Redesigning a minibinder for a Halomonas DUF1654 protein

The target is a DUF1654 domain-containing protein from Halomonas.

Target sequence: MSKSYEQLVKSVQKEIGSPGAQSNQCVEIRQRDDDSADDWARMLEDLGTVENGIMIPLDDTAEHIRLLCNPEESMA

Starting minibinder: SLAEEARERAAIGWFSFILNFTVATFPPDASEKEVEEEIEYLRNLAIEMGISKKNIDRMLKEFRRRIEEKKRKAKEEAAAEGGGSN

Here is the predicted structure of the unmutated complex.
Amino acid sequence: MSKSYEQLVKSVQKEIGSPGAQSNQCVEIRQRDDDSADDWARMLEDLGTVENGIMIPLDDTAEHIRLLCNPEESMA
Amino acid sequence: SLAEEARERAAIGWFSFILNFTVATFPPDASEKEVEEEIEYLRNLAIEMGISKKNIDRMLKEFRRRIEEKKRKAKEEAAAEGGGSN
Repeated sequence: MSKSYEQLVKSVQKEIGSPGAQSNQCVEIRQRDDDSADDWARMLEDLGTVENGIMIPLDDTAEHIRLLCNPEESMA
Repeated sequence: SLAEEARERAAIGWFSFILNFTVATFPPDASEKEVEEEIEYLRNLAIEMGISKKNIDRMLKEFRRRIEEKKRKAKEEAAAEGGGSN
């Protein structure tokens, strides 16, 4: 795993766990200027394998996404 | 109260999502030290999310088991390839 991809993954983890995100029913994540397109595309692919959530692209290029958590959150 | 239980349940759901995402992105050749560092990072994140210690410990124990299984499967695939690329 590249350093840049690792940093992107950690930023996504932190965004999902942020207090602002916890106050809403959903989490929105945007691709930043310094995120490489290859890393972002890989992150979206990995994120799409997560079964207990729903990823909703908010634009045509999926540079802005919304995550909804599955109400059956009994599994780690 | 019901409101407090619902808030923690929602946080647990999001932390479960984070853990699943982390398993999906985690390199199967990571060292034991790298695994421990990730677990401590995730523990601190769950604390910030307001999840109780009991639930954090339970969820991270399951996370560790899943990482170990991912690493075991990766070793089995390498062995099945007959040594892979040299």

Every structure here is predicted, and every effect on binding is a computed judgment of the modelled interface, not a measurement.

The first step changes isoleucine 18 to serine in the binder's first helix, where the isoleucine rests against the target's Gln13 and Ile16. Predicted binding is essentially unchanged. Serine only grazes those residues, so this hydrophobic contact seems dispensable on its own. The starting design stays.

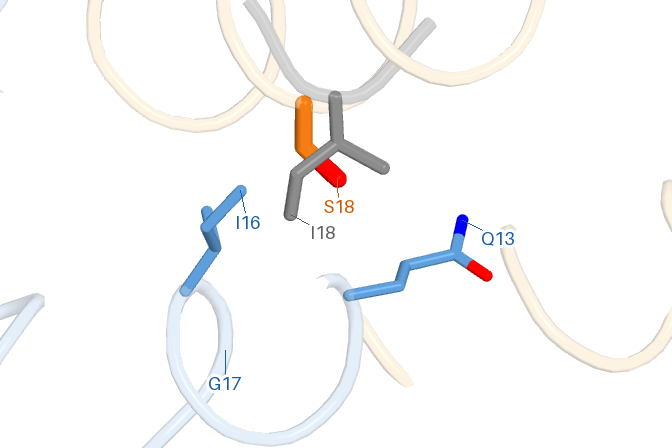
Isoleucine 18 to serine beside target Gln13, Ile16 and Gly17, with the old side chain gray, the new one orange and target residues blue. Throughout, dashed lines are the polar contacts of just the one model drawn; a bond that most other predictions lack is treated as absent in the text.

Next comes arginine 66 to threonine, at a site in the binder's third helix with no lasting target contact. The design ranks about the same, and the mutation is dropped. Threonine makes no stable contact either, which probably explains the indifference.

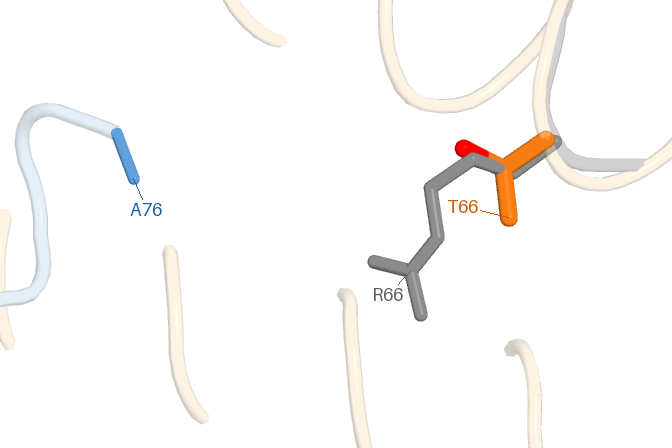
Arginine 66 to threonine, shown with target Ala76.

Back in the first helix, tryptophan 14 goes to aspartate. The tryptophan covers the target's Ile16, Gln22, Cys26, Val27, Leu67, Leu68 and Cys69. The model sees little difference, and tryptophan stays. Aspartate only brushes the surface, suggesting that the big ring contributes less than its footprint implies.

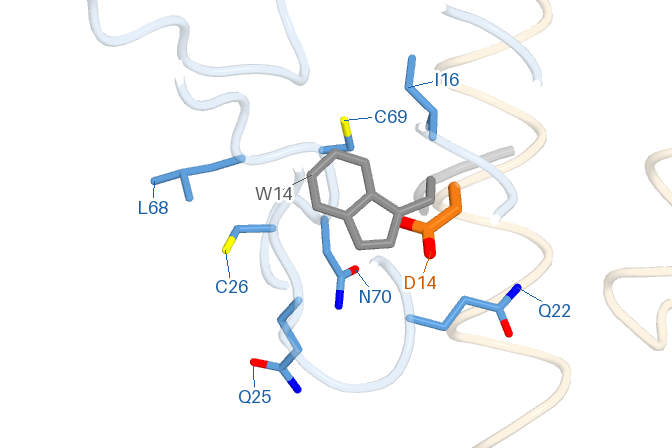
Tryptophan 14 to aspartate near target Ile16, Gln22, Cys26 and Cys69.

Its neighbor changes next, glycine 13 to serine. The glycine lies just within reach of the target's Asn52 and Cys69. The ranking holds steady, so glycine remains. Serine adds only a faint touch on target Pro71 and may be too short to do more.

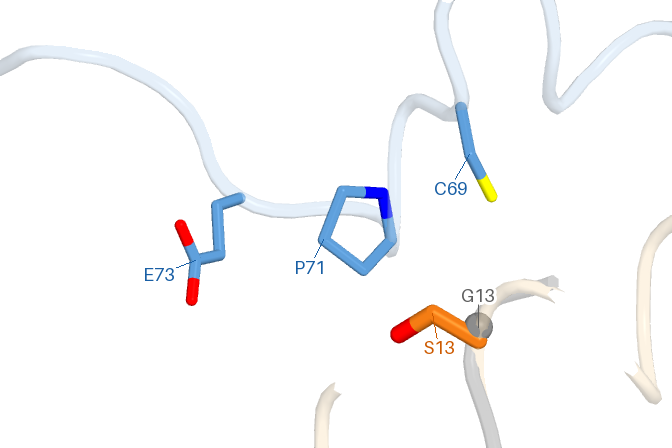
Glycine 13 to serine near target Cys69, Pro71 and Glu73.

The following step takes phenylalanine 21 to lysine. This first-helix ring nestles among Val9, Val12, Gln13, Met43 and Leu47 on the target's helices. The design is far less likely to bind, by the model, and is discarded. It cannot be placed reliably on the target, plausibly because a charge is costly to bury in such a greasy pocket.

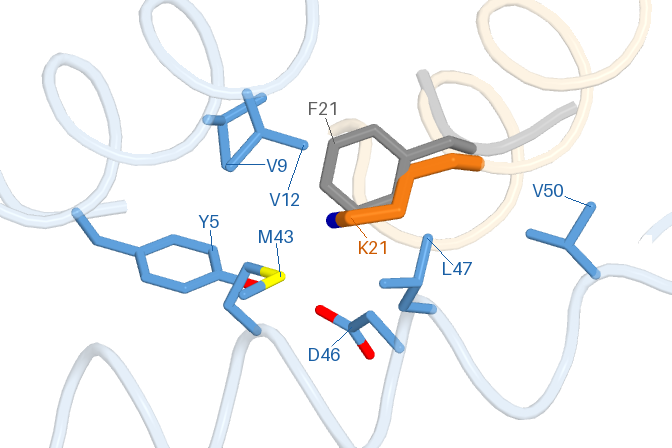
Phenylalanine 21 to lysine, laid onto the earlier design's pose, among target Val9, Val12, Met43 and Leu47.

Now tryptophan 14 goes to methionine, replacing the ring that spreads from the target's Ile16 and Gln22 onto its strands. The modelled interface improves greatly, making this the best design so far. Methionine touches target Ile16, Ala21, Gln22, Gln25 and Cys69, and binder Ala10 gains a backbone hydrogen bond to that Gln25. A flexible hydrophobic chain may let the helix settle better than tryptophan does, while filling space that aspartate leaves empty.

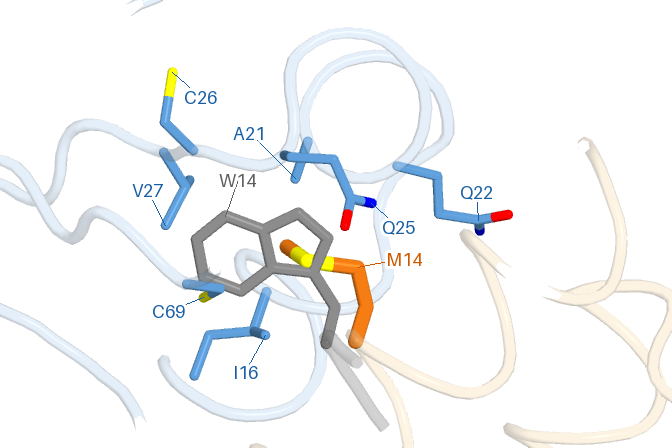
Tryptophan 14 to methionine among target Ile16, Ala21, Gln22, Gln25 and Cys69.

Farther along the helix, threonine 25 becomes alanine. The threonine meets the target's Tyr5, Val9 and Asp46. Predicted binding hardly moves, and the mutation is set aside. Alanine keeps only Asp46, suggesting that the other contacts matter little.

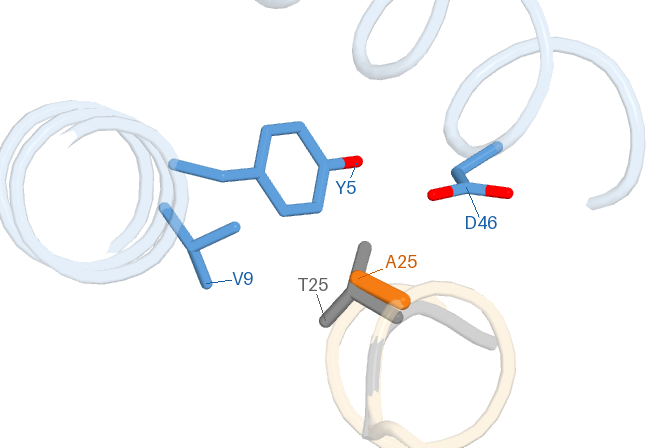
Threonine 25 to alanine beside target Tyr5, Val9 and Asp46.

Then glycine 13, which now has no consistent target contact, goes to arginine. This design ranks better and becomes the best so far. Arginine hydrogen-bonds to the target's Gln25 and lies against Asn70. Its length probably lets it reach polar partners that glycine and serine cannot, although serine was tested before methionine 14 arrived.

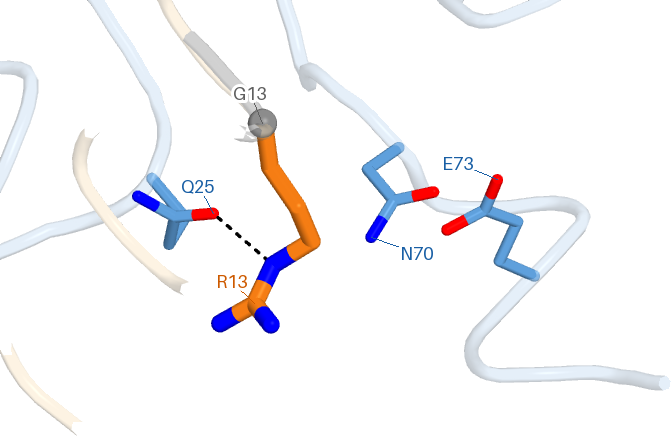
Glycine 13 to arginine near target Gln25, Asn70 and Glu73.

The next mutation is alanine 24 to tyrosine, where the binder's first helix sits against target Asp46. The modelled interface deteriorates, so alanine stays. Tyrosine leans on the target's Thr49 and Val50 instead, and other contacts appear nearby. These do not explain the decline, though the ring may be too bulky for the spot.

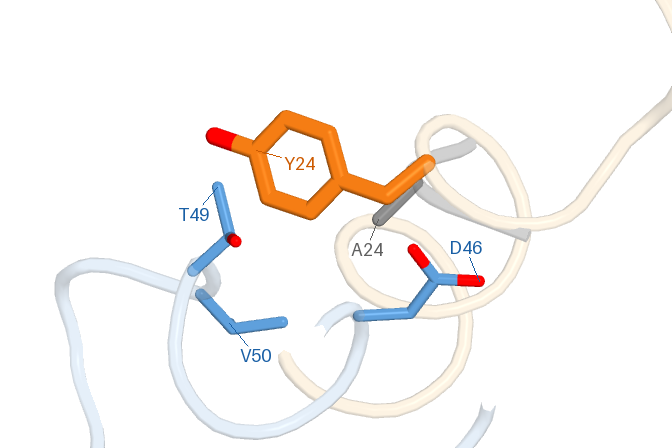
Alanine 24 to tyrosine beside target Asp46, Thr49 and Val50.

Threonine 25 to alanine returns, now with arginine 13 present and the threonine still touching target Tyr5, Val9 and Asp46. Once more the ranking is about level, and threonine is retained. Alanine again holds only Asp46, which binder Phe21 also picks up, perhaps compensating.

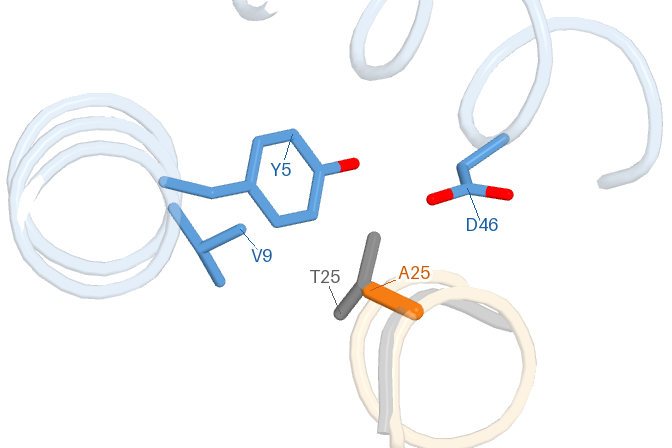
Threonine 25 to alanine in the arginine 13 design, with target Tyr5, Val9 and Asp46.

Phenylalanine 17 to glutamate follows. This first-helix ring sits among the target's Ile16, Leu47, Val50, Asn52, Gly53 and Cys69. Predicted binding is sharply reduced, and the mutation is rejected. Glutamate keeps only a glancing contact with Ile16. The likely trouble is that a largely nonpolar pocket loses its filling and offers little to a carboxylate.

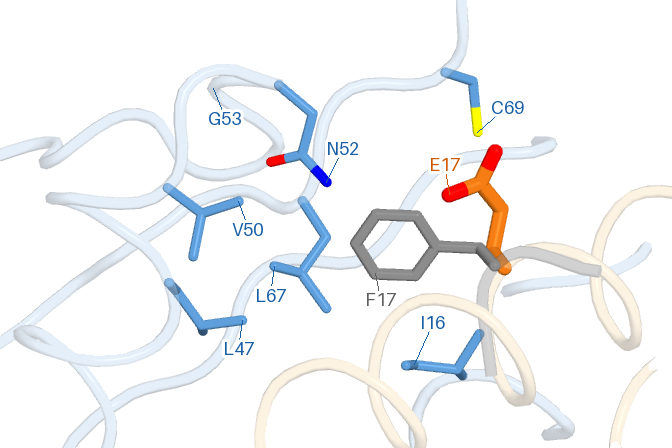
Phenylalanine 17 to glutamate among target Ile16, Leu47, Val50, Asn52 and Cys69.

In the binder's second helix, tyrosine 41 goes to tryptophan. The tyrosine lies along the target's Lys10 and Lys14. The design ranks neither higher nor lower, so tyrosine stays. Tryptophan keeps both contacts and hydrogen-bonds to target Gln13, while binder Glu48 forms a salt bridge with Lys14. Such polar additions may earn little because water competes for the same partners.

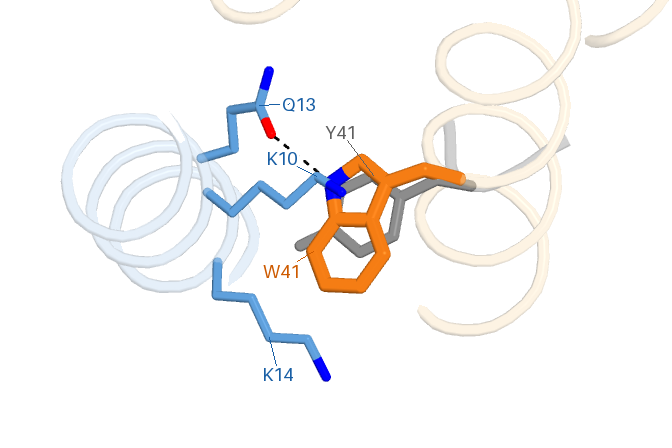
Tyrosine 41 to tryptophan beside target Lys10, Gln13 and Lys14.

The next step changes methionine 14 to tryptophan, at the site touching target Ile16, Ala21, Gln22, Gln25 and Cys69. It ranks far worse, and methionine is kept. The ring reaches more target residues, including Cys26, Val27 and Leu68, but binder Ala10 and Arg13 both lose their hydrogen bonds to target Gln25. This supports the idea that its bulk keeps the helix from seating well.

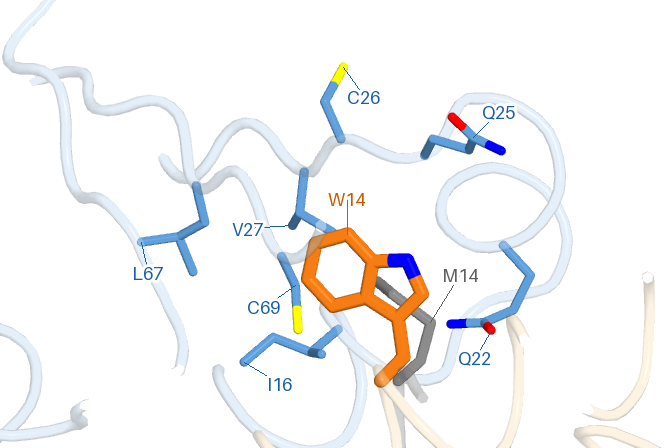
Methionine 14 to tryptophan near target Ile16, Gln22, Gln25, Cys26 and Cys69.

Tyrosine 41 to phenylalanine removes the hydroxyl from the ring beside the target's Lys10 and Lys14. Predicted binding stays about where it was, and the mutation is not adopted. Phenylalanine touches both lysines and target Gln13, so any of the three aromatic residues seems to serve.

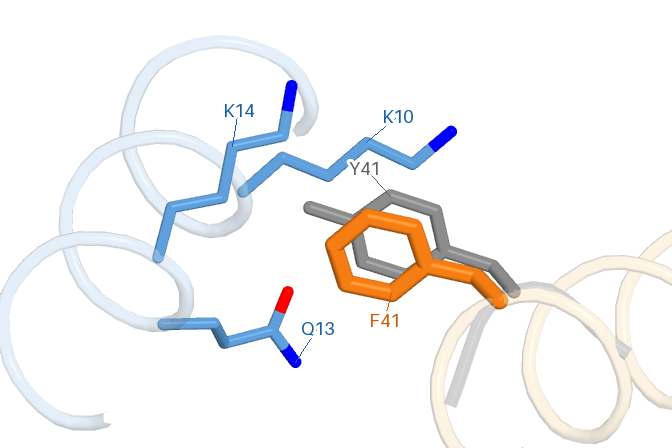
Tyrosine 41 to phenylalanine beside target Lys10, Gln13 and Lys14.

Phenylalanine 21 then goes to leucine, in the pocket formed by target Val9, Val12, Gln13, Met43 and Leu47. The two designs rank about equally, and phenylalanine remains. Leucine keeps Val12, Met43 and Leu47 and adds Asp46 and Val50. Taken with the lysine result, this suggests that the pocket needs a hydrophobic side chain but not necessarily a ring.

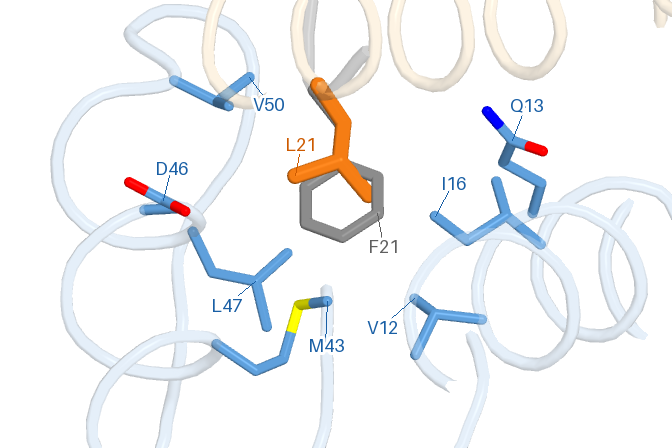
Phenylalanine 21 to leucine among target Val12, Met43, Asp46, Leu47 and Val50.

One helical turn away, phenylalanine 17 becomes leucine, replacing the ring that contacts target Ile16, Leu47, Val50, Asn52, Gly53 and Cys69. Predicted binding is improved, and this becomes the best design so far. Leucine touches Ile16, Asn52, Leu67 and Cys69, and binder Ser16 regains a hydrogen bond to Asn52. Unlike glutamate, it keeps the pocket nonpolar, and it may fit more comfortably than the ring.

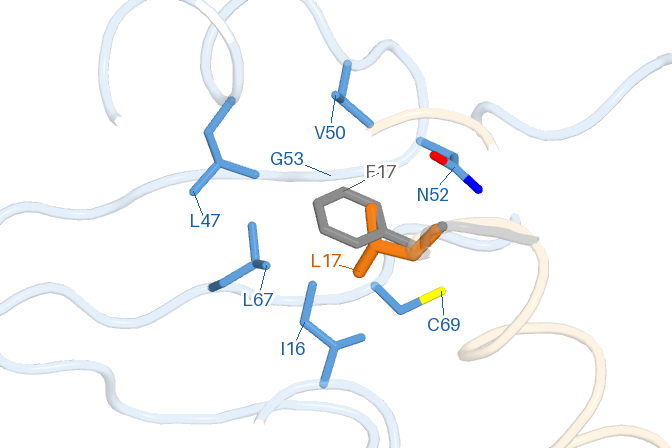
Phenylalanine 17 to leucine among target Ile16, Asn52, Leu67 and Cys69.

Next is methionine 49 to leucine, where the binder's second helix meets target Gly17 and Gln22. The design ranks lower, so methionine stays. Leucine holds both contacts and adds a backbone hydrogen bond to Gln22, but binder Met14 loses touch with target Gln22 and Cys69. The branched side chain may be disturbing that neighbor.

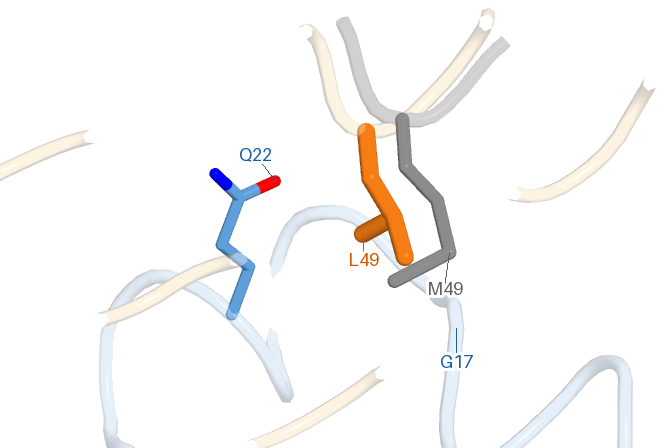
Methionine 49 to leucine beside target Gly17 and Gln22.

Also in the second helix, glutamate 38 goes to aspartate. The glutamate forms a salt bridge with the target's Lys10 and a hydrogen bond to Gln13. The model finds no real change, and glutamate is kept. The shorter aspartate loses both links and sits near the like-charged target Glu6, so those links appear to count for little.

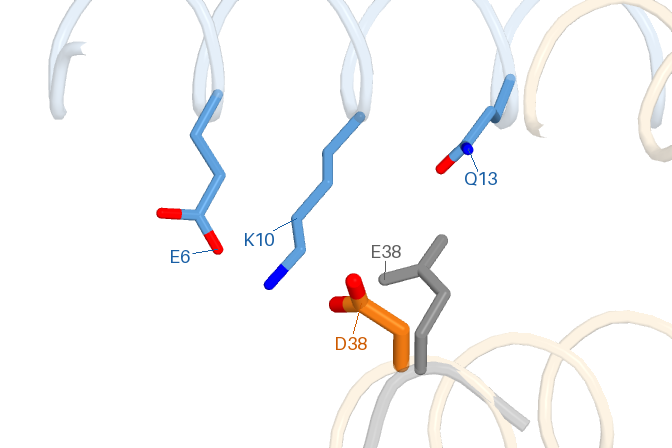
Glutamate 38 to aspartate near target Glu6, Lys10 and Gln13.

The best design overall carries three mutations: glycine 13 to arginine, tryptophan 14 to methionine and phenylalanine 17 to leucine. It ranks far better than the start, and its interface is predicted with confidence.

Final minibinder: SLAEEARERAAIRMFSLILNFTVATFPPDASEKEVEEEIEYLRNLAIEMGISKKNIDRMLKEFRRRIEEKKRKAKEEAAAEGGGSN

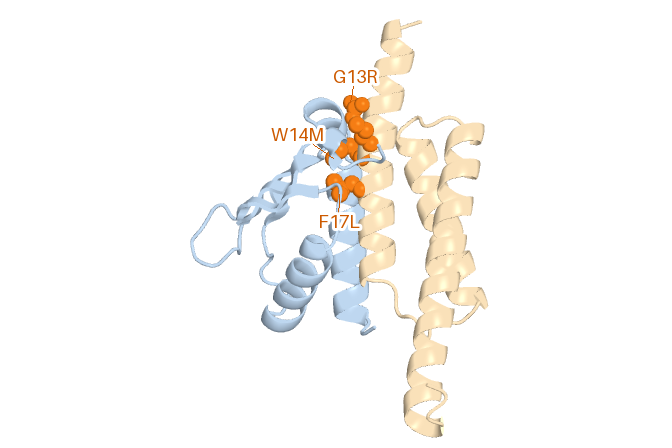
The final complex, with the target pale blue, the binder pale orange and the side chains that differ from the start as orange spheres.

Against this target, the predictions favor a first helix with hydrophobic side chains at binder positions 14, 17 and 21. Position 14 prefers flexible methionine beside target Ile16, Gln22 and Cys69. Position 17 does best with leucine, and position 21 accepts phenylalanine or leucine against target Val12, Met43 and Leu47. Arginine at 13 adds a hydrogen bond to target Gln25. Binder Ser16 and Asn20 also hydrogen-bond to target Asn52, though neither was varied.

The predictions also favor keeping alanine at binder position 24 and methionine at 49, while positions 18, 25, 38, 41 and 66 tolerate the replacements tried. They argue against burying a charge at 17 or 21, and against tryptophan at 14, tyrosine at 24 or leucine at 49. In these models, a side chain that fits counts for more than one that touches many residues.